The target is an HTH crp-type domain-containing protein from a bioreactor metagenome, possibly a single domain of it: MNRTIRECIISYLDYESKRQETKTIRLEISKKALAERIGVQRTSLSRELAKMRDERLIEFDSDKIKILYTHDTELMS

The starting design was a 78-residue minibinder: SVAREAVRAGRRLADRVERAPGSSPEQRRAARLLRRLADQVAASPSPEKVEGLQEARELLRRGDASLAHSLLFLYISD

Computed backbone of the complex, before any changes:
């Protein structure tokens, strides 16, 4: 089973949340680098980010993404 | 130039959206971000940001403020 764009975003955010010790993640790589790491064009990434925000899983503004989800299993339910 | 035209078009749309009494908070937020990207392109043009500016402007113009916001987030530099 291939990882979805959403799963890749969550994996990155969970890692950064632990490292930065916060739910409000400051992006330390460029957004271009993030899209390249996930292996998608920026437009595909923007669509998934919009969906996740509409579902109340994240918020984003400026160079920060705020995590609103609590656990991977809850995201899949 | 393509960059100057994109900046002008982006600023005009942002002004129109922000001044329109019927604009939603989401539309106004996207308009403010559109202006920020236009300002960044004006200060330091790049083909990548010009493309992002043009695409985000078109999304906002046709009413897709949510997707415009997401795209603008991805193209705006710190």
């Amino acid at each position: 089973m291939n990882r979805t764009i959403r799963e890749c975003i969550i994996s990155y955010l969970d890692y950064e949340s632990k490292r930065q010790e916060t739910k409000t993640i400051r992006l330390e790589i460029s957004k271009k680098a993030l899209a390249e790491r996930i292996g998608v064009q920026r437009t595909s990434l923007s669509r998934e980010l919009a969906k996740m925000r509409d579902e109340r899983l994240i918020e984003f503004d400026s160079d920060k993404i705020k995590i609103l989800y609590t656990h991977d299993t809850e995201l899949m339910s | 130039s393509v960059a100057r035209e994109a900046v002008r078009a982006g600023r005009r749309l942002a002004d129109r959206v922000e001044r329109a009494p019927g604009s939603s908070p989401e539309q106004r937020r996207a308009a403010r971000l559109l202006r920020r990207l236009a300002d960044q392109v004006a200060a330091s043009p790049s083909p990548e940001k010009v493309e992002g500016l043009q695409e985000a402007r078109e999304l906002l113009r046709r009413g897709d403020a949510s997707l415009a916001h997401s795209l603008l987030f991805l193209y705006i530099s710190d």

The target site combined a nonpolar patch (Leu27, Leu45, Leu49, Phe60 and Ile65) with charged residues including Lys31, Lys32, Arg42, Arg53 and Asp54. The binder laid its fourth helix across this surface, placing Phe73 and Leu74 on the patch, while its second and third helices supplied salt bridges. All structures and outcomes here were computed, and none was measured in the laboratory. Each variant carried substitutions in the parent sequence, meaning the best binder so far.

The first variant changed leucine 67 to phenylalanine and isoleucine 76 to valine. Leu67, in the fourth helix, had rested against target Ser46 and Arg47, while Ile76, in the tail, had hydrogen-bonded through its backbone to target Lys31. Predicted binding was reduced. No reliable bound arrangement emerged, and either substitution could have been responsible.

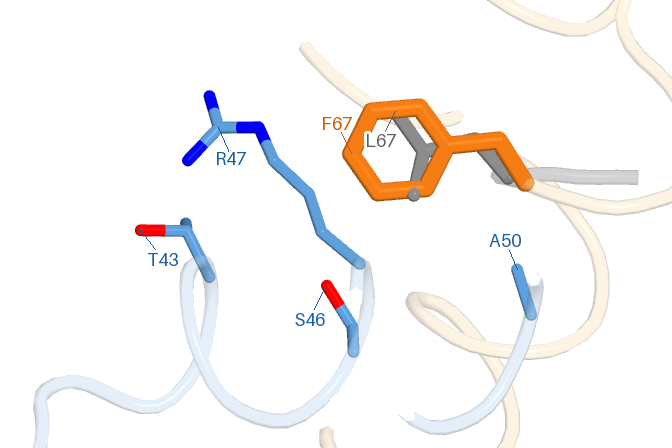
Leucine 67 (gray) to phenylalanine (orange), with target Thr43, Ser46, Arg47 and Ala50 in blue. Dashes in these pictures mark polar contacts in a single prediction; the discussion ignores those that don't recur across predictions.

Next came serine 44 to arginine with histidine 69 to tyrosine. Ser44, in a loop, had no lasting target contact, whereas His69, in the fourth helix, lay against target Arg53 and Phe60 and hydrogen-bonded to the arginine. This variant outperformed the parent sequence in silico, and both substitutions were kept. Tyr69 preserved the packing but traded the old hydrogen bond for bonds to target Asp61 and the Phe60 backbone. The longer reach of its hydroxyl may have helped, though Arg44 could also have contributed.

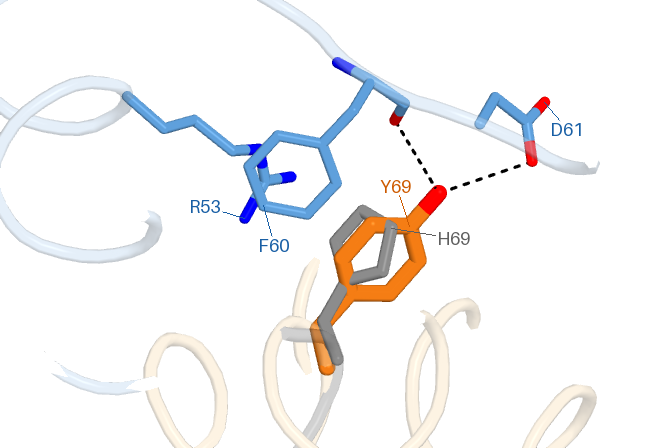
Histidine 69 to tyrosine, with target Arg53, Phe60 and Asp61.

Glutamate 26 to alanine was paired with tyrosine 69 to leucine. Glu26, in the second helix, formed a salt bridge with target Arg53 and sat near target Asp54, while Tyr69 made the contacts just described. The pair was inferior by the score and could not be placed with confidence. Removing both a charge and a hydrogen-bonding ring probably weakened the hold around target Arg53.

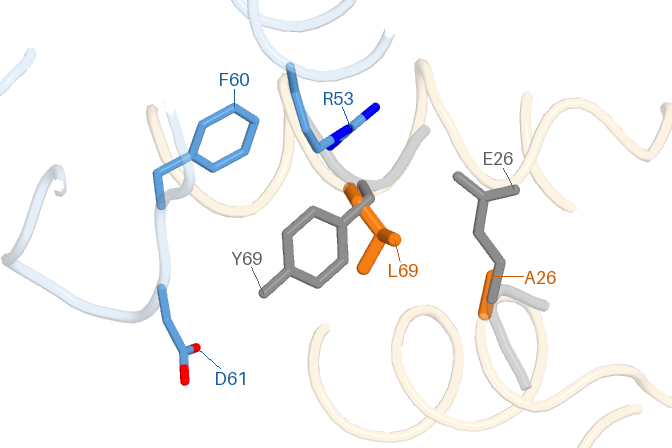
Tyrosine 69 to leucine and glutamate 26 to alanine, with target Arg53, Phe60 and Asp61.

Phenylalanine 73 to valine altered a residue that touched target Leu27, Lys31, Leu49, Phe60, Asp61, Ser62 and Ile65. Predicted binding was essentially unchanged, and the parent sequence was retained. Val73 touched only target Phe60, and the binder shifted, losing the Glu26 salt bridge. New contacts may have compensated: binder Glu55 paired with target Arg47, while binder Glu51 and Leu67 met target Thr43 and Ala50, respectively.

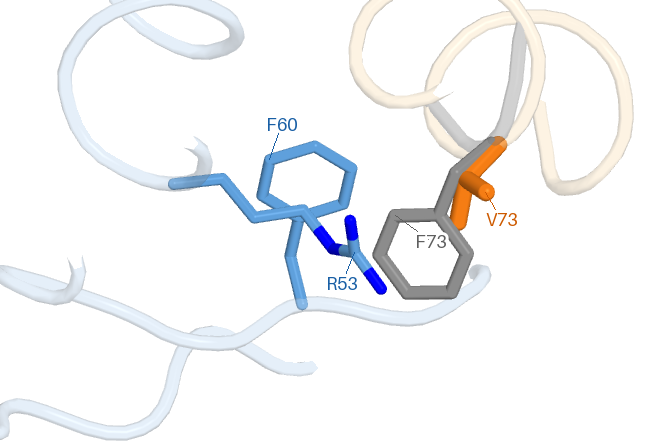
Phenylalanine 73 to valine, with the two binders overlaid beside target Arg53 and Phe60.

Another variant combined glutamate 48 to glutamine with phenylalanine 73 to tyrosine. Glu48, in the third helix, formed a salt bridge with target Arg42, and Phe73 occupied the nonpolar patch. The combination was predicted to be very harmful, and it yielded no dependable complex. The lost charge, the added hydroxyl or both could have been the cause.

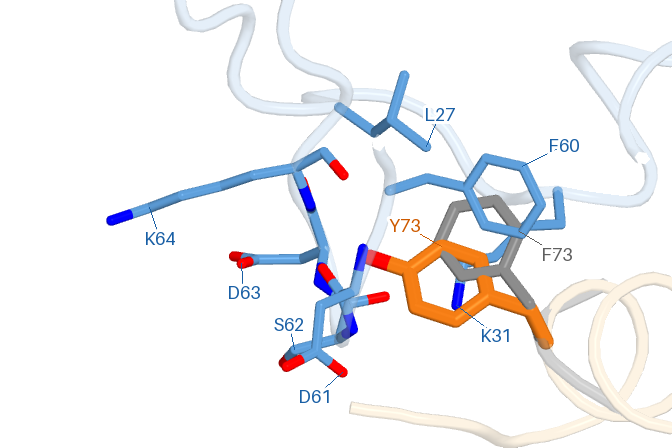
Phenylalanine 73 to tyrosine, overlaid on the parent's pose near target Leu27, Lys31 and Phe60.

Phenylalanine 73 to arginine replaced the same ring on the patch with a long, charged side chain. It underperformed badly in silico, leaving the binder's position uncertain. The nonpolar surroundings probably could not make up for stripping water from a charge, and target Lys31 may have repelled it.

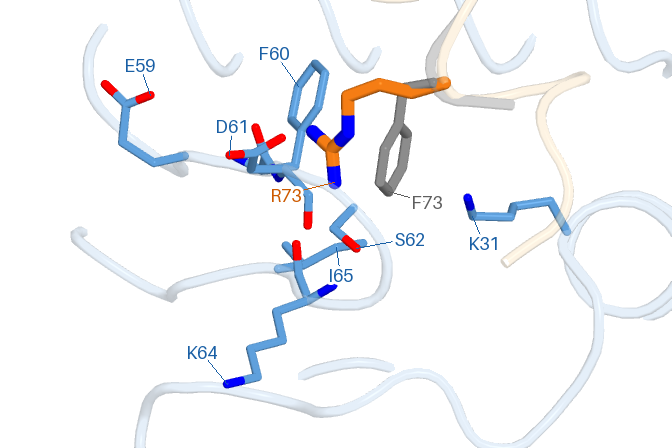
Phenylalanine 73 to arginine, overlaid on the parent's pose near target Lys31, Phe60 and Ile65.

In the tail, isoleucine 76 to phenylalanine changed a residue whose only contact was its backbone hydrogen bond to target Lys31. Predicted binding was sharply reduced, with no trustworthy placement. The contacts did not explain this, since phenylalanine has the same backbone.

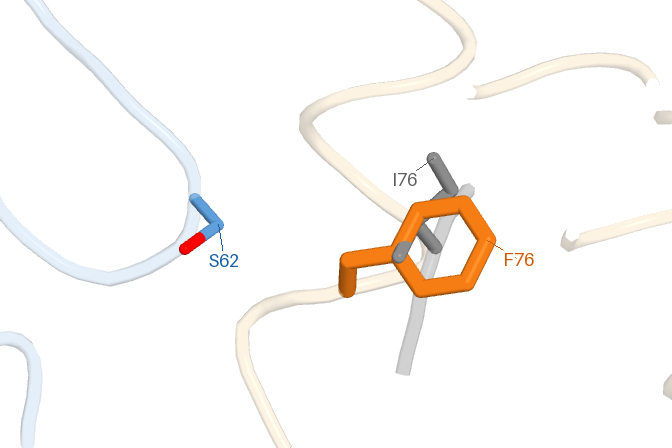
Isoleucine 76 to phenylalanine, with target Ser62.

Glutamate 48 to glutamine was then made alone, at the salt bridge to target Arg42. The variant was inferior by the score and lacked a well-defined binding mode. Glutamine has nearly the shape of glutamate but is neutral, which suggested that the charge itself mattered.

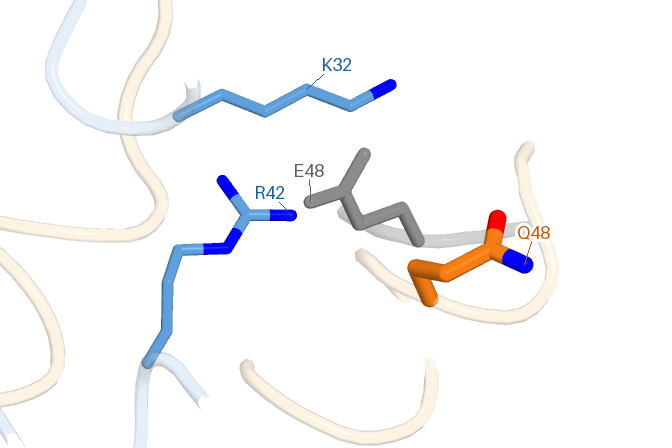
Glutamate 48 to glutamine, with target Lys32 and Arg42.

Tyrosine 69 to phenylalanine came with phenylalanine 73 to aspartate. Both original rings lay against target Phe60, and Tyr69 also hydrogen-bonded to its backbone and to target Asp61. The variant underperformed by a wide margin in silico, and its docking was unresolved. Placing a carboxylate on the nonpolar patch was a plausible cost, as was losing the tyrosine hydroxyl.

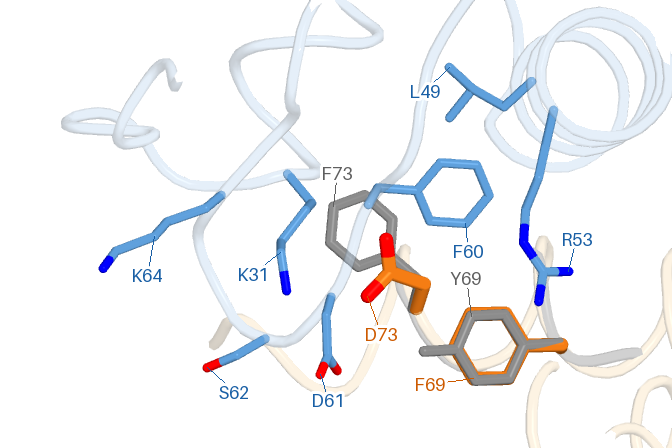
Phenylalanine 73 to aspartate and tyrosine 69 to phenylalanine, overlaid on the parent's pose near target Leu49, Arg53, Phe60 and Asp61.

Phenylalanine 73 to tyrosine, by itself, added one hydroxyl to the ring nestled among target Leu27, Leu49, Phe60 and Ile65. Predicted binding was greatly reduced, and no convincing complex formed. This substitution was therefore sufficient for a large loss without Gln48. Given the valine result, the patch seemed to accept a smaller nonpolar group more readily than added length or polarity.

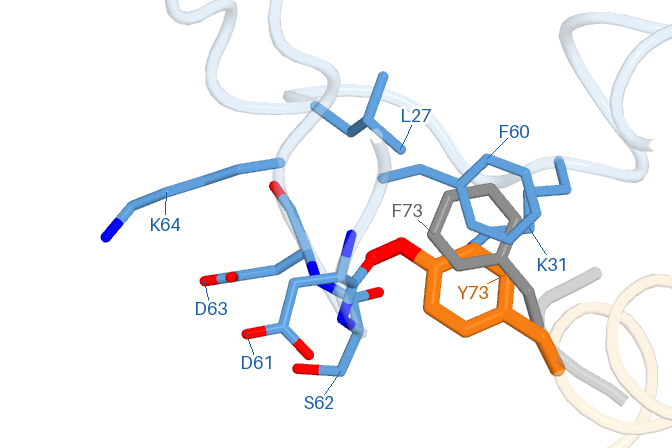
Phenylalanine 73 to tyrosine, with target Leu27, Lys31, Phe60 and Ser62.

Serine 66 to alanine and tyrosine 75 to valine both fell in the fourth helix. Ser66 hydrogen-bonded to target Asp54, and Tyr75 leaned on target Arg42. Together they were predicted to be harmful, and the bound geometry was uncertain. Alanine cannot make that hydrogen bond and valine offers less surface than tyrosine, so either might have contributed.

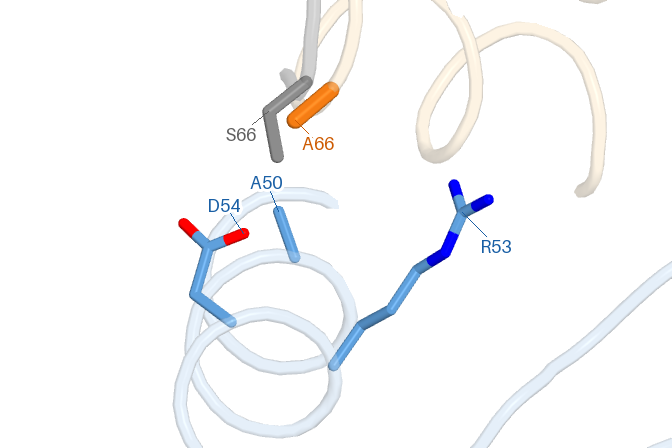
Serine 66 to alanine, with target Ala50, Arg53 and Asp54.

Glutamate 26 to aspartate shortened the side chain that paired with target Arg53 and lay near target Asp54. Predicted binding was greatly improved, and this became the parent sequence. Asp26 kept the salt bridge but was no longer close to Asp54. Removing one methylene group apparently preserved the attraction while easing repulsion between two negative charges.

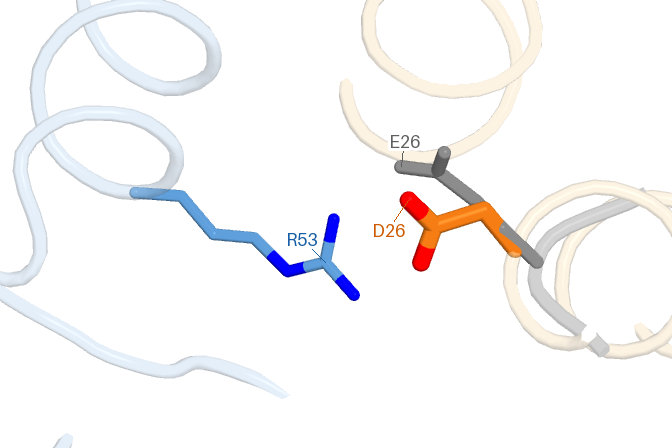
Glutamate 26 to aspartate, with target Arg53.

Glutamate 48 to histidine was combined with serine 70 to valine. Glu48 paired with target Arg42, while Ser70, in the fourth helix, touched target Ser46, Ala50 and Phe60 and hydrogen-bonded to the Ser46 backbone. The result was far inferior by the score. The binder docked differently, with Val70 against target Leu27, Phe60 and Ile65, and His48 touching Arg42 without a salt bridge. The two lost polar interactions may have helped set the original orientation.

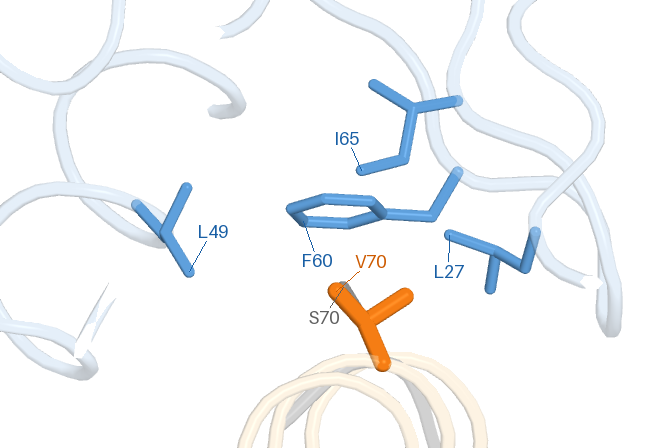
Serine 70 to valine, with the two binders overlaid beside target Leu27, Leu49, Phe60 and Ile65.

Glutamate 5 to arginine, in the first helix, accompanied serine 77 to asparagine, in the tail. Neither original residue touched the target consistently. The pair was predicted to be helpful, and both were carried forward. Arg5 made no persistent contact and Asn77 only grazed target Ser62, but binder Asp78 now rested on target Lys31 and hydrogen-bonded to the backbones of Lys31 and Lys32. A repositioned tail may explain the gain, although neither substitution was tested alone.

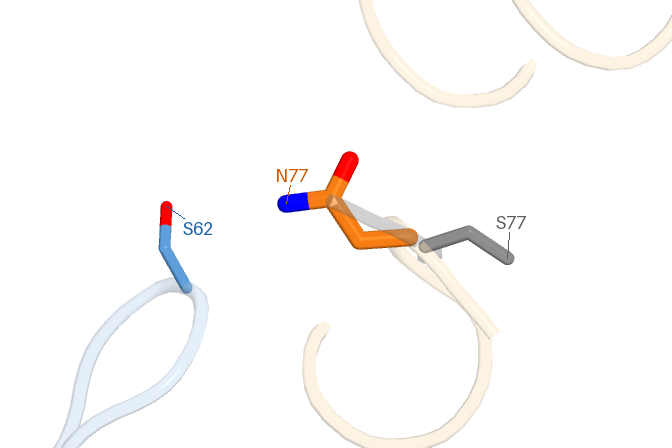
Serine 77 to asparagine, with target Ser62.

Aspartate 26 to arginine and serine 70 to aspartate altered the partners of target Arg53 and the target Ser46 backbone, respectively. Predicted binding was steeply reduced, and the binder found no clear position. Arg26 would probably face a like charge, and Asp70 would bring a charge into a closely packed spot.

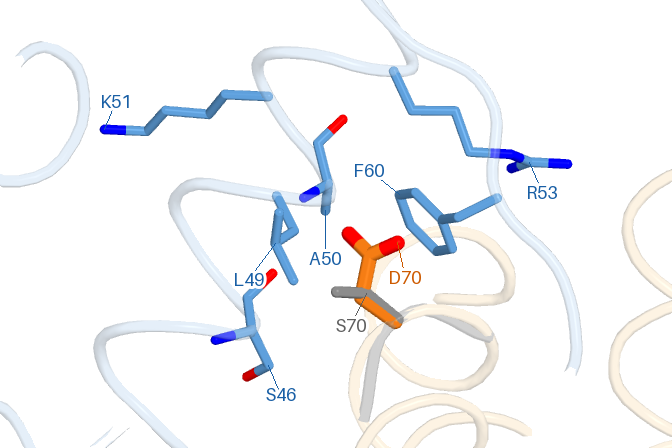
Serine 70 to aspartate, overlaid on the parent's pose near target Ser46, Ala50 and Phe60.

Serine 66 to phenylalanine was joined by leucine 67 to tryptophan. Ser66 bonded to target Asp54, and Leu67 contacted target Ser46 and Arg47. This variant strongly underperformed in silico and gave no reliable model of the complex. Two large rings may have crowded the target helix, besides removing the serine's hydrogen bond.

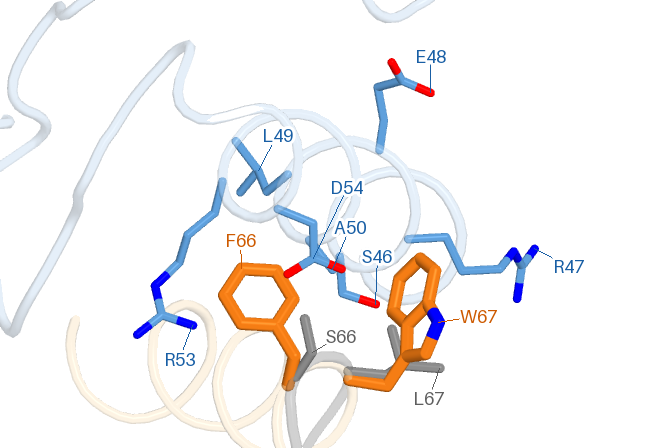
Leucine 67 to tryptophan and serine 66 to phenylalanine, with target Ser46, Arg47, Ala50 and Asp54.

Arginine 36 to lysine was made alongside glutamate 48 to leucine. Arg36, in the second helix, had no stable target contact, while Glu48 by now bridged both target Lys32 and Arg42. These substitutions were predicted to be very harmful. Lys36 also lacked a stable contact, and Leu48 merely brushed Arg42. Loss of the salt bridges was the likelier cause, in line with the glutamine result.

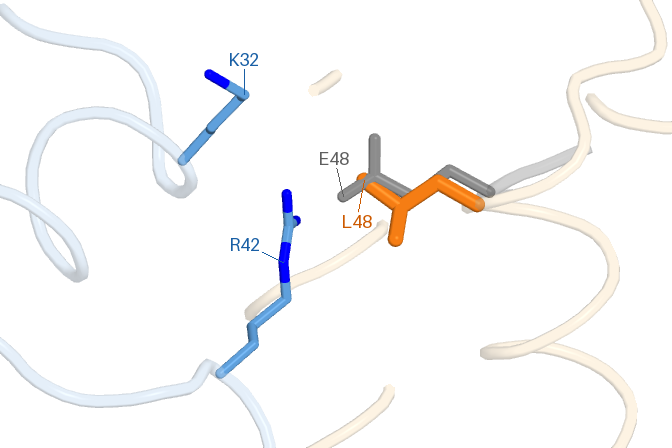
Glutamate 48 to leucine, with target Lys32 and Arg42.

The best design carried glutamate 5 to arginine, glutamate 26 to aspartate, serine 44 to arginine, histidine 69 to tyrosine and serine 77 to asparagine. It was far superior to the start by the score, and its interface was modelled with confidence. Its sequence was: SVARRAVRAGRRLADRVERAPGSSPDQRRAARLLRRLADQVAARPSPEKVEGLQEARELLRRGDASLAYSLLFLYIND

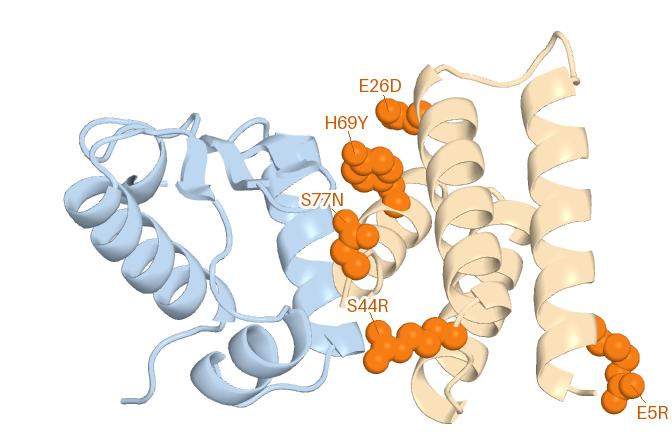
The final complex, with the target pale blue, the binder pale orange and side chains that differ from the start as orange spheres.

Against this target, the predictions favored a helix that set binder Phe73 and Leu74 on the nonpolar patch, although Leu74 was never varied. Around them, they favored small hydrogen-bonding serines at 66 and 70, leucine at 67, and tyrosines at 69 and 75, on evidence from paired substitutions. They also favored acidic partners for the target's basic residues: a short aspartate at 26 that reached Arg53 while avoiding Asp54, and glutamate at 48 facing Lys32 and Arg42. In the preferred tail, binder Ile76 and Asp78 held target Lys31. The changes to avoid were polar or charged side chains at 73, loss of the negative charge at 48 and phenylalanine at 76, along with, less certainly, large rings at 66 and 67 and loss of the acid at 26.